# A nanobody against an ArsR family transcriptional regulator

The target was an ArsR family regulator from the Terrabacteria group, possibly a single domain of it: MNNQVPSLKEVDRLIHEPSRSIILAILNVIPKADFLYLQRETDLTKGNLTIHLSKLEDAGYIQIEKTYLEKRLLTVCKITNKGRKAFKTYLEQLKQFIDDTK

The starting binder was this nanobody: QVQLVESGGSLVQPGGSLRLSCAASGRTSSIDVMGWFRQAPGKEREFVAAIIWSGGDTNYADSAKGRFTLSRDNTKNTVYLQMNSLKPDDTAVYYCAAMGWFASLSKAKYYDYWGQGTQVTVSS

Co-folded model of the target and the binder:
């Protein structure tokens, strides 16, 4: 099934969203990061970050844990193997789309 | 400290509808998430639905999707679980829960505050 027009129809729509793609990009490099770090790096509101993290967890792309470190409460996010594979596939599809537009 | 009070549990026939309410009081400004869990006899407590307090976005267990709707009254610190097309398998004690610091929505261990539960029975 060859598509002569560049297309993103088959990309993972959960990942193909500005905030969620950035979150996965960060976690792909820093595989374990707390909520506050992610909030600073993404510049998202607490509510928006919460929504995006919960959607990524529902898909199995990240794990979210609440833990105590030195009696401080932390929400920690970690990319899963499923999440890494899905993000890699997404990046390959974006690269193909860019190449096709030339 | 947050207190949660459920209401609305009842006996209904299969196919029927029921609306549960959960009123939050106390330091409610500290709540990130409110949700519903349920526990049938001999089973573990299971996630039903949750609403993210800032913005009102909802998340549903697969068993609830399409049949249950979680909503909130922005002015009353109250959430509502509208349950439609009820089945005998929905029979359980329904617990309202709240999470003071965001974590996984579907894991009961991360909810800091719990109501006493309200019984829902679906039987002919």
């Amino acid at each position: 099934m060859n598509n002569q027009v560049p297309s993103l129809k088959e990309v993972d729509r959960l990942i193909h969203e500005p905030s969620r793609s950035i979150i996965l990009a960060i976690l792909n490099v820093i595989p374990k990061a707390d909520f506050l770090y992610l909030q600073r790096e993404t510049d998202l509101t607490k509510g928006n970050l919460t929504i995006h993290l919960s959607k990524l967890e529902d898909a199995g792309y990240i794990q979210i844990e609440k833990t105590y470190l030195e009696k401080r409460l932390l929400t920690v996010c970690k990319i899963t193997n499923k999440g890494r594979k899905a993000f890699k596939t997404y990046l390959e599809q974006l690269k193909q789309f860019i190449d096709d537009t030339k | 400290q947050v207190q949660l009070v459920e209401s609305g549990g009842s006996l209904v026939q299969p196919g029927g509808s029921l609306r549960l309410s959960c009123a939050a009081s106390g330091r409610t400004s500290s709540i990130d998430v409110m949700g519903w869990f349920r526990q049938a006899p001999g089973k573990e407590r299971e996630f039903v639905a949750a609403i993210i307090w800032s913005g009102g976005d909802t998340n549903y267990a697969d068993s609830a999707k399409g049949r249950f709707t979680l909503s909130r009254d922005n002015t009353k610190n109250t959430v509502y679980l509208q349950m439609n097309s009820l089945k005998p398998d929905d029979t359980a004690v329904y617990y309202c829960a709240a999470m003071g610091w965001f974590a996984s929505l579907s894991k009961a261990k991360y909810y800091d505050y719990w109501g006493q539960g309200t019984q829902v029975t679906v039987s002919s």

Residues are numbered sequentially along each chain, not by an antibody scheme. All structures and outcomes here are a model's predictions, plausible but untested by experiment.

The site combined a helical surface, including target Phe35 and the stretch from Lys46 to Asp58, with strands carrying Ile64 to Lys66, Leu73 and Thr75. The binder's CDR2 lay against the helical part, while CDR3 spanned both.

## The CDR2 patch and Trp101

Trial 1 changed isoleucine 52 to arginine and aspartate 57 to serine, and the calculation disfavored the pair. Both CDR2 residues had touched target Ile51, and Ile52 also met target Thr50. The variant could not be placed reliably, perhaps because a long, charged arginine suited that largely nonpolar patch poorly.

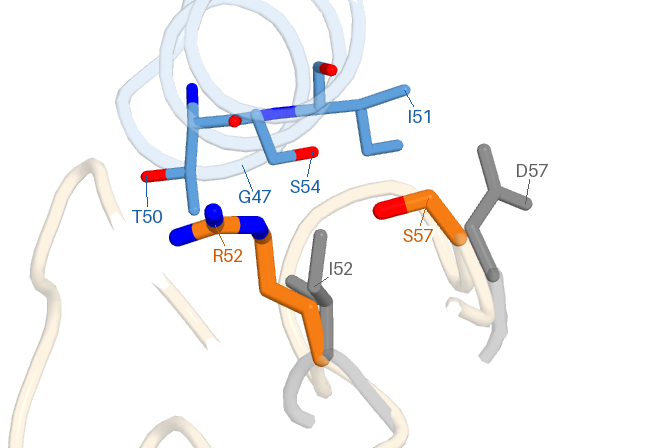
Isoleucine 52 to arginine and aspartate 57 to serine, overlaid on the earlier pose near target Thr50 and Ile51, with old side chains gray, new ones orange and target residues blue. In every panel, a dashed line is a polar contact in that particular model; the text follows the consensus of the predictions, so the two can differ.

In trial 2, tryptophan 101 to glutamate left computed binding about level, and the starting design remained the running best. This CDR3 residue lost its packing against target Lys66 and Leu73 and its hydrogen bond to Thr75, but kept a backbone hydrogen bond to Lys66. The contacts did not explain why losing the ring cost so little.

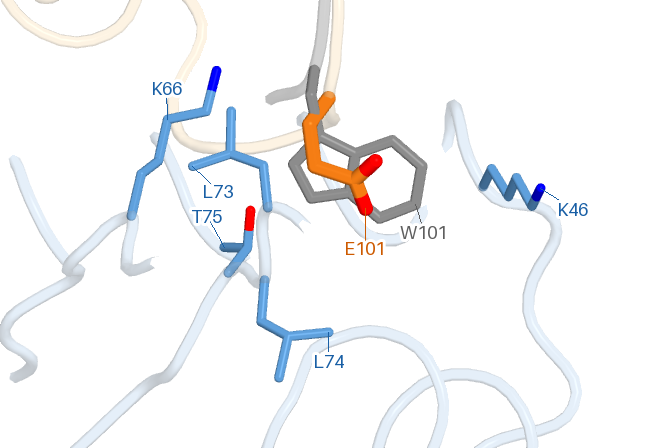
Tryptophan 101 to glutamate, with target Lys66, Leu73 and Thr75.

Trial 3 tried aspartate 57 to serine alone; the modelled interaction was essentially unchanged, and the change was not kept. Serine only grazed target Gly47, Asn48 and Ile51, while contacts elsewhere came and went. The acid therefore seemed dispensable, pointing to arginine as the likelier problem in trial 1.

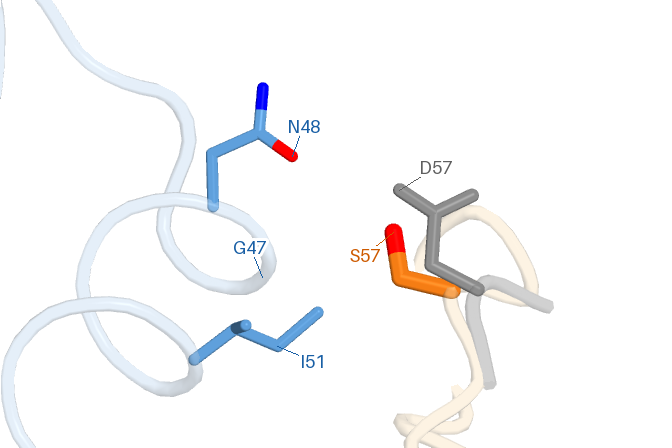
Aspartate 57 to serine near target Gly47, Asn48 and Ile51, with the old binder overlaid on the new pose.

Trial 4 paired isoleucine 52 to threonine with methionine 99 to valine, and computed binding went down. No dependable pose emerged. Threonine offered target Thr50 and Ile51 less nonpolar surface, whereas Met99 in CDR3 had only brushed target Lys66, but either change could have been responsible.

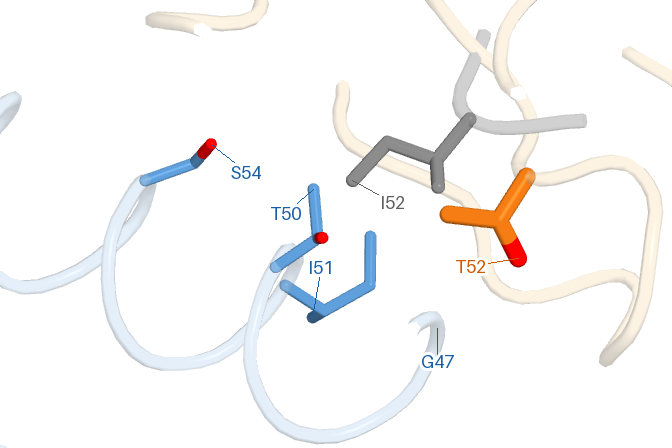
Isoleucine 52 to threonine, with target Thr50 and Ile51.

## The middle of CDR3

With serine 104 to methionine in trial 5, the modelled interaction got weaker. Serine had hydrogen-bonded to target Glu57, and the variant's placement was uncertain. Methionine has no comparable donor and is longer, so lost bonding or crowding may have mattered.

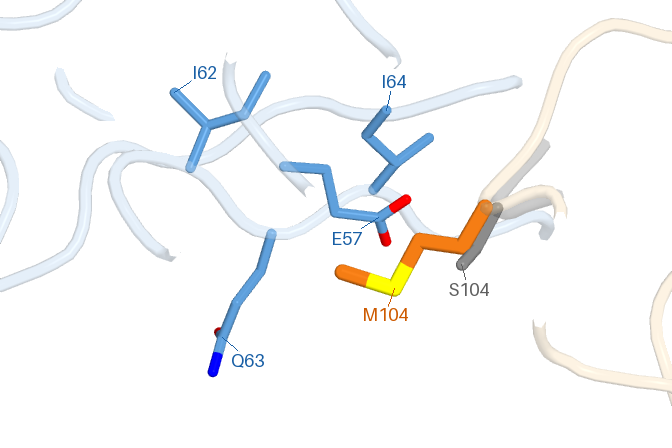
Serine 104 to methionine, overlaid on the earlier pose near target Glu57 and Ile64.

Trial 6, leucine 105 to glycine, was disfavored by the calculation. Leucine had rested against target Ser54, and without it the model found no convincing arrangement. Glycine removed that packing surface and may also have loosened the loop.

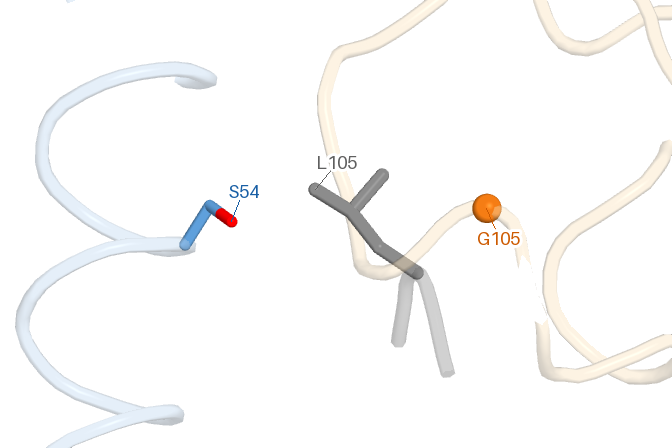
Leucine 105 to glycine, with target Ser54.

Trial 7 combined phenylalanine 102 to leucine with serine 104 to glutamate, lowering computed binding. The phenylalanine had nestled among target Phe35, Thr50, Leu53, Ile64 and Thr75, its backbone bonded to Thr75. Leucine might have underfilled that space, and glutamate might have repelled target Glu57; with no trustworthy pose, both explanations stayed open.

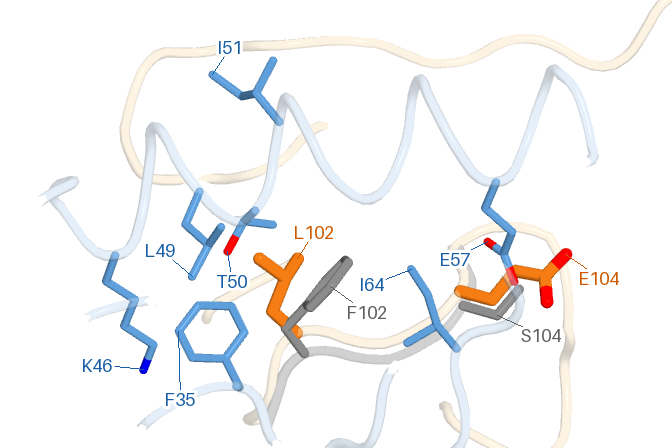
Phenylalanine 102 to leucine and serine 104 to glutamate, overlaid on the earlier pose near target Phe35, Thr50, Glu57 and Ile64.

## CDR3 along the target's strands

Tyrosine 110 to tryptophan, in trial 8, made no real difference to computed binding and was not adopted. The new ring still lay against target Glu65 and Lys66, though the backbone hydrogen bond to Lys66 disappeared. Binder Asp32 and Asp112 lost their salt bridges, while Ile52 and Leu105 gained contacts. Another large aromatic was apparently tolerable here.

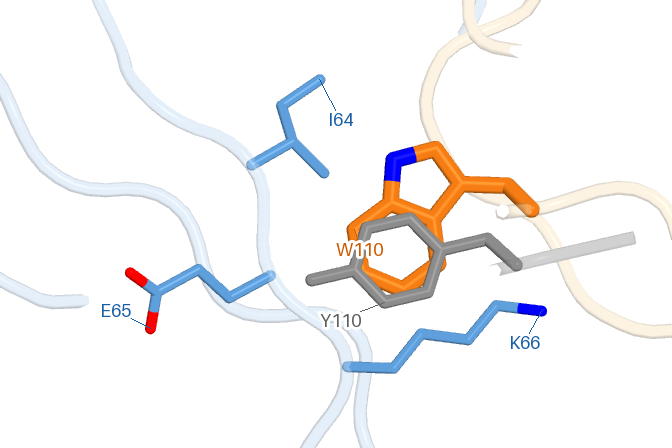
Tyrosine 110 to tryptophan, with target Ile64, Glu65 and Lys66.

Trial 9 changed tyrosine 110 to aspartate, and the modelled interaction weakened. The complex no longer had a well-defined pose. Unlike either ring, a short acid could probably not cover the side chains of target Glu65 and Lys66, and it would bring like charge near Glu65.

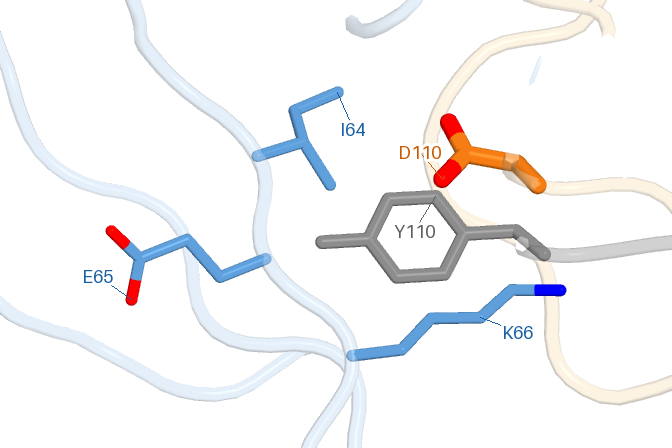
Tyrosine 110 to aspartate, with target Ile64, Glu65 and Lys66.

In trial 10, serine 54 to tyrosine together with tyrosine 110 to asparagine was disfavored by the calculation. The binder's Ser54, in CDR2, had scarcely reached target Gly47, and the variant could not be positioned with confidence. Losing the ring at 110 again was a plausible cause, but so was the added bulk in CDR2.

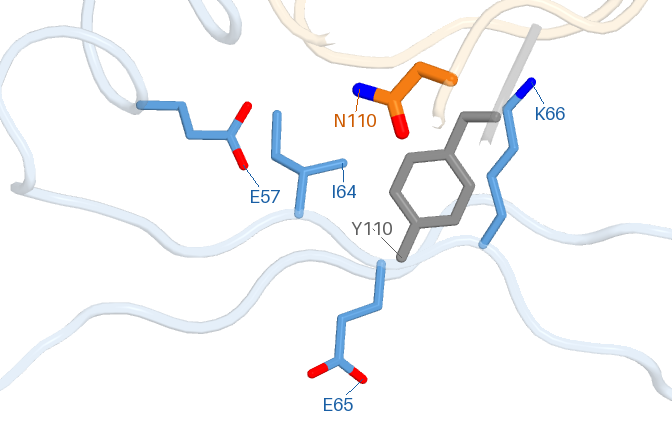
Tyrosine 110 to asparagine, with target Ile64, Glu65 and Lys66.

Trial 11 changed glycine 100 to histidine; computed binding rose sharply, making this the running best. Glycine had made no steady contact, whereas histidine formed a backbone hydrogen bond to target Lys66. Neighboring binder Trp101 gave up its own bond to Lys66 and gained packing against target Leu36 and Lys46. Replacing the flexible glycine may have settled the loop into a better fit, even though binder Asp32 lost its salt bridge to Lys46.

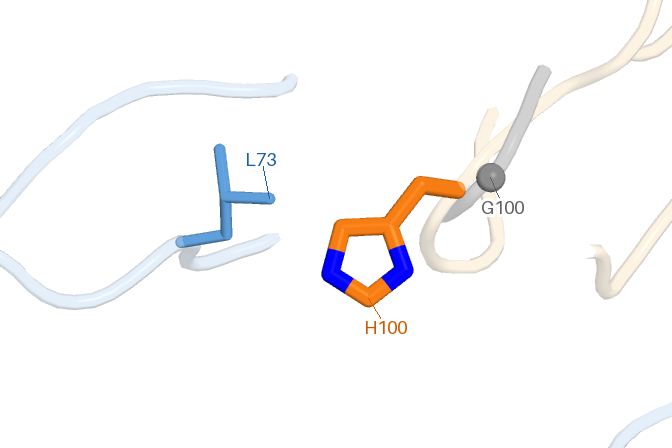
Glycine 100 to histidine, with target Leu73.

Trial 12 added serine 104 to arginine and tyrosine 110 to phenylalanine, and the modelled interaction became much weaker. In the running best, Ser104 bonded to target Glu57 and touched Ile64, while Tyr110 bonded to the backbone of target Ile64. The variant had no reliable pose. Arginine may have been too long despite its complementary charge, and phenylalanine lacked tyrosine's hydroxyl, but the effects could not be separated.

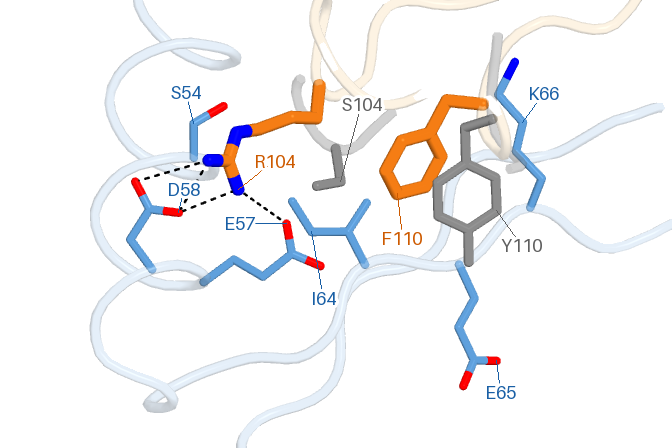
Serine 104 to arginine and tyrosine 110 to phenylalanine, with target Glu57, Asp58, Ile64 and Lys66.

## The helical face and the loops around it

In trial 13, aspartate 57 to leucine was favored by the calculation and joined His100 in the running best. Aspartate had packed only against target Ile51; leucine also covered Gly47 and Asn48, which serine had merely grazed. A larger nonpolar side chain seemed to suit this surface. Farther away, binder Lys107 and Tyr110 gained contacts with target Glu57.

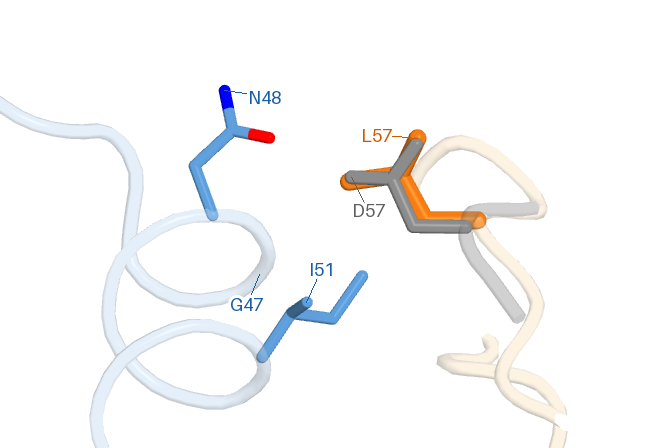
Aspartate 57 to leucine, with target Gly47, Asn48 and Ile51.

Trial 14, leucine 105 to arginine, sent computed binding steeply down. Leucine had packed against target Thr50 and Ser54. Arginine stayed on Ser54 and made a salt bridge to target Asp58, but left Thr50, and the pose shifted. Binder Ile52 and Leu57 both lost target Gly47, and Leu57 also lost Asn48. The new ion pair apparently did not repay the lost packing.

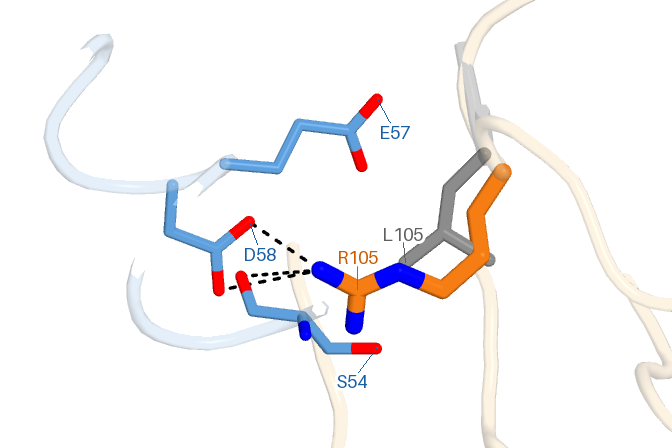
Leucine 105 to arginine near target Ser54, Glu57 and Asp58, with the old binder overlaid on the new pose.

The calculation strongly disfavored alanine 103 to glutamine in trial 15. Alanine had lightly touched target Thr50, Leu53, Ser54, Ile64, Lys66 and Thr75, and the variant found no secure placement. Such light contacts on several sides probably marked an enclosed space too tight for glutamine.

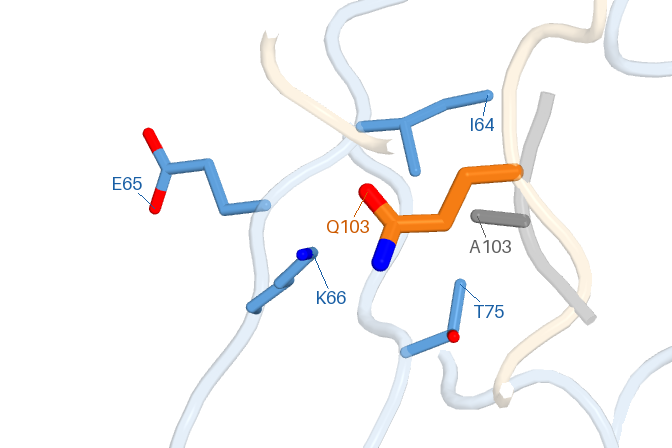
Alanine 103 to glutamine, with target Ile64, Lys66 and Thr75.

Trial 16 changed isoleucine 52 to glutamine, and computed binding fell a long way. Isoleucine had fitted against target Gly47, Thr50 and Ile51; with glutamine, the pose was uncertain. This single change supported what the arginine and threonine pairs had only suggested, that the patch preferred a nonpolar partner.

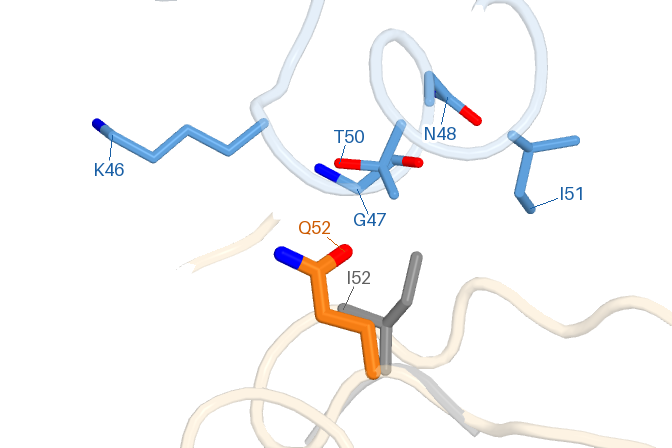
Isoleucine 52 to glutamine, overlaid on the earlier pose near target Gly47, Thr50 and Ile51.

Trial 17 combined serine 104 to asparagine with serine 106 to threonine; the modelled interaction got stronger, and both were kept. Asparagine preserved serine's hydrogen bonds to target Ser54 and Glu57 and also reached Asp58. Threonine retained a hydrogen bond to Asp58 and added packing against it, although binder Lys107 and Tyr110 lost their contacts with target Glu57. Modestly larger polar side chains seemed to fit this acidic edge, but neither change could be credited alone.

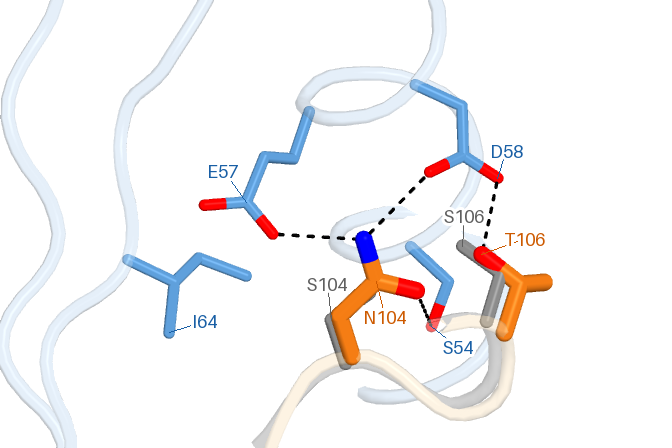
Serine 104 to asparagine and serine 106 to threonine, with target Ser54, Glu57 and Asp58.

## The whole interface

The best design overall carried Leu57, His100, Asn104 and Thr106. Its predicted binding was far stronger than the starting design's, and its interface was modelled with confidence.

Its sequence was: QVQLVESGGSLVQPGGSLRLSCAASGRTSSIDVMGWFRQAPGKEREFVAAIIWSGGLTNYADSAKGRFTLSRDNTKNTVYLQMNSLKPDDTAVYYCAAMHWFANLTKAKYYDYWGQGTQVTVSS

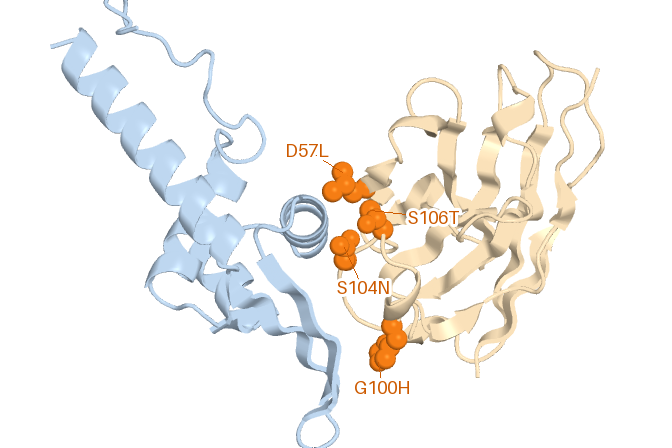
The final complex, with the target pale blue, the binder pale orange and side chains that differ from the start as orange spheres.

Against target Gly47, Thr50 and Ile51, the predictions favored nonpolar side chains: isoleucine at binder position 52 and leucine at 57 and 105. Along the strands, they favored histidine over glycine at binder 100, with its backbone bonded to target Lys66, and a large aromatic at 110. Binder Phe102 sat against target Phe35, Lys46 and Thr50, though it was never changed alone, and neighboring position 103 appeared to need a small residue such as alanine. At target Ser54, Glu57 and Asp58, compact, uncharged hydrogen-bonding side chains did best, namely binder Asn104 and Thr106 together.

The predictions argued against polar replacements at binder 52, long side chains at 103 or 104, glycine or arginine at 105, and small polar residues at 110. Around this target's acidic edge, they favored preserving the close fit over adding positive charge.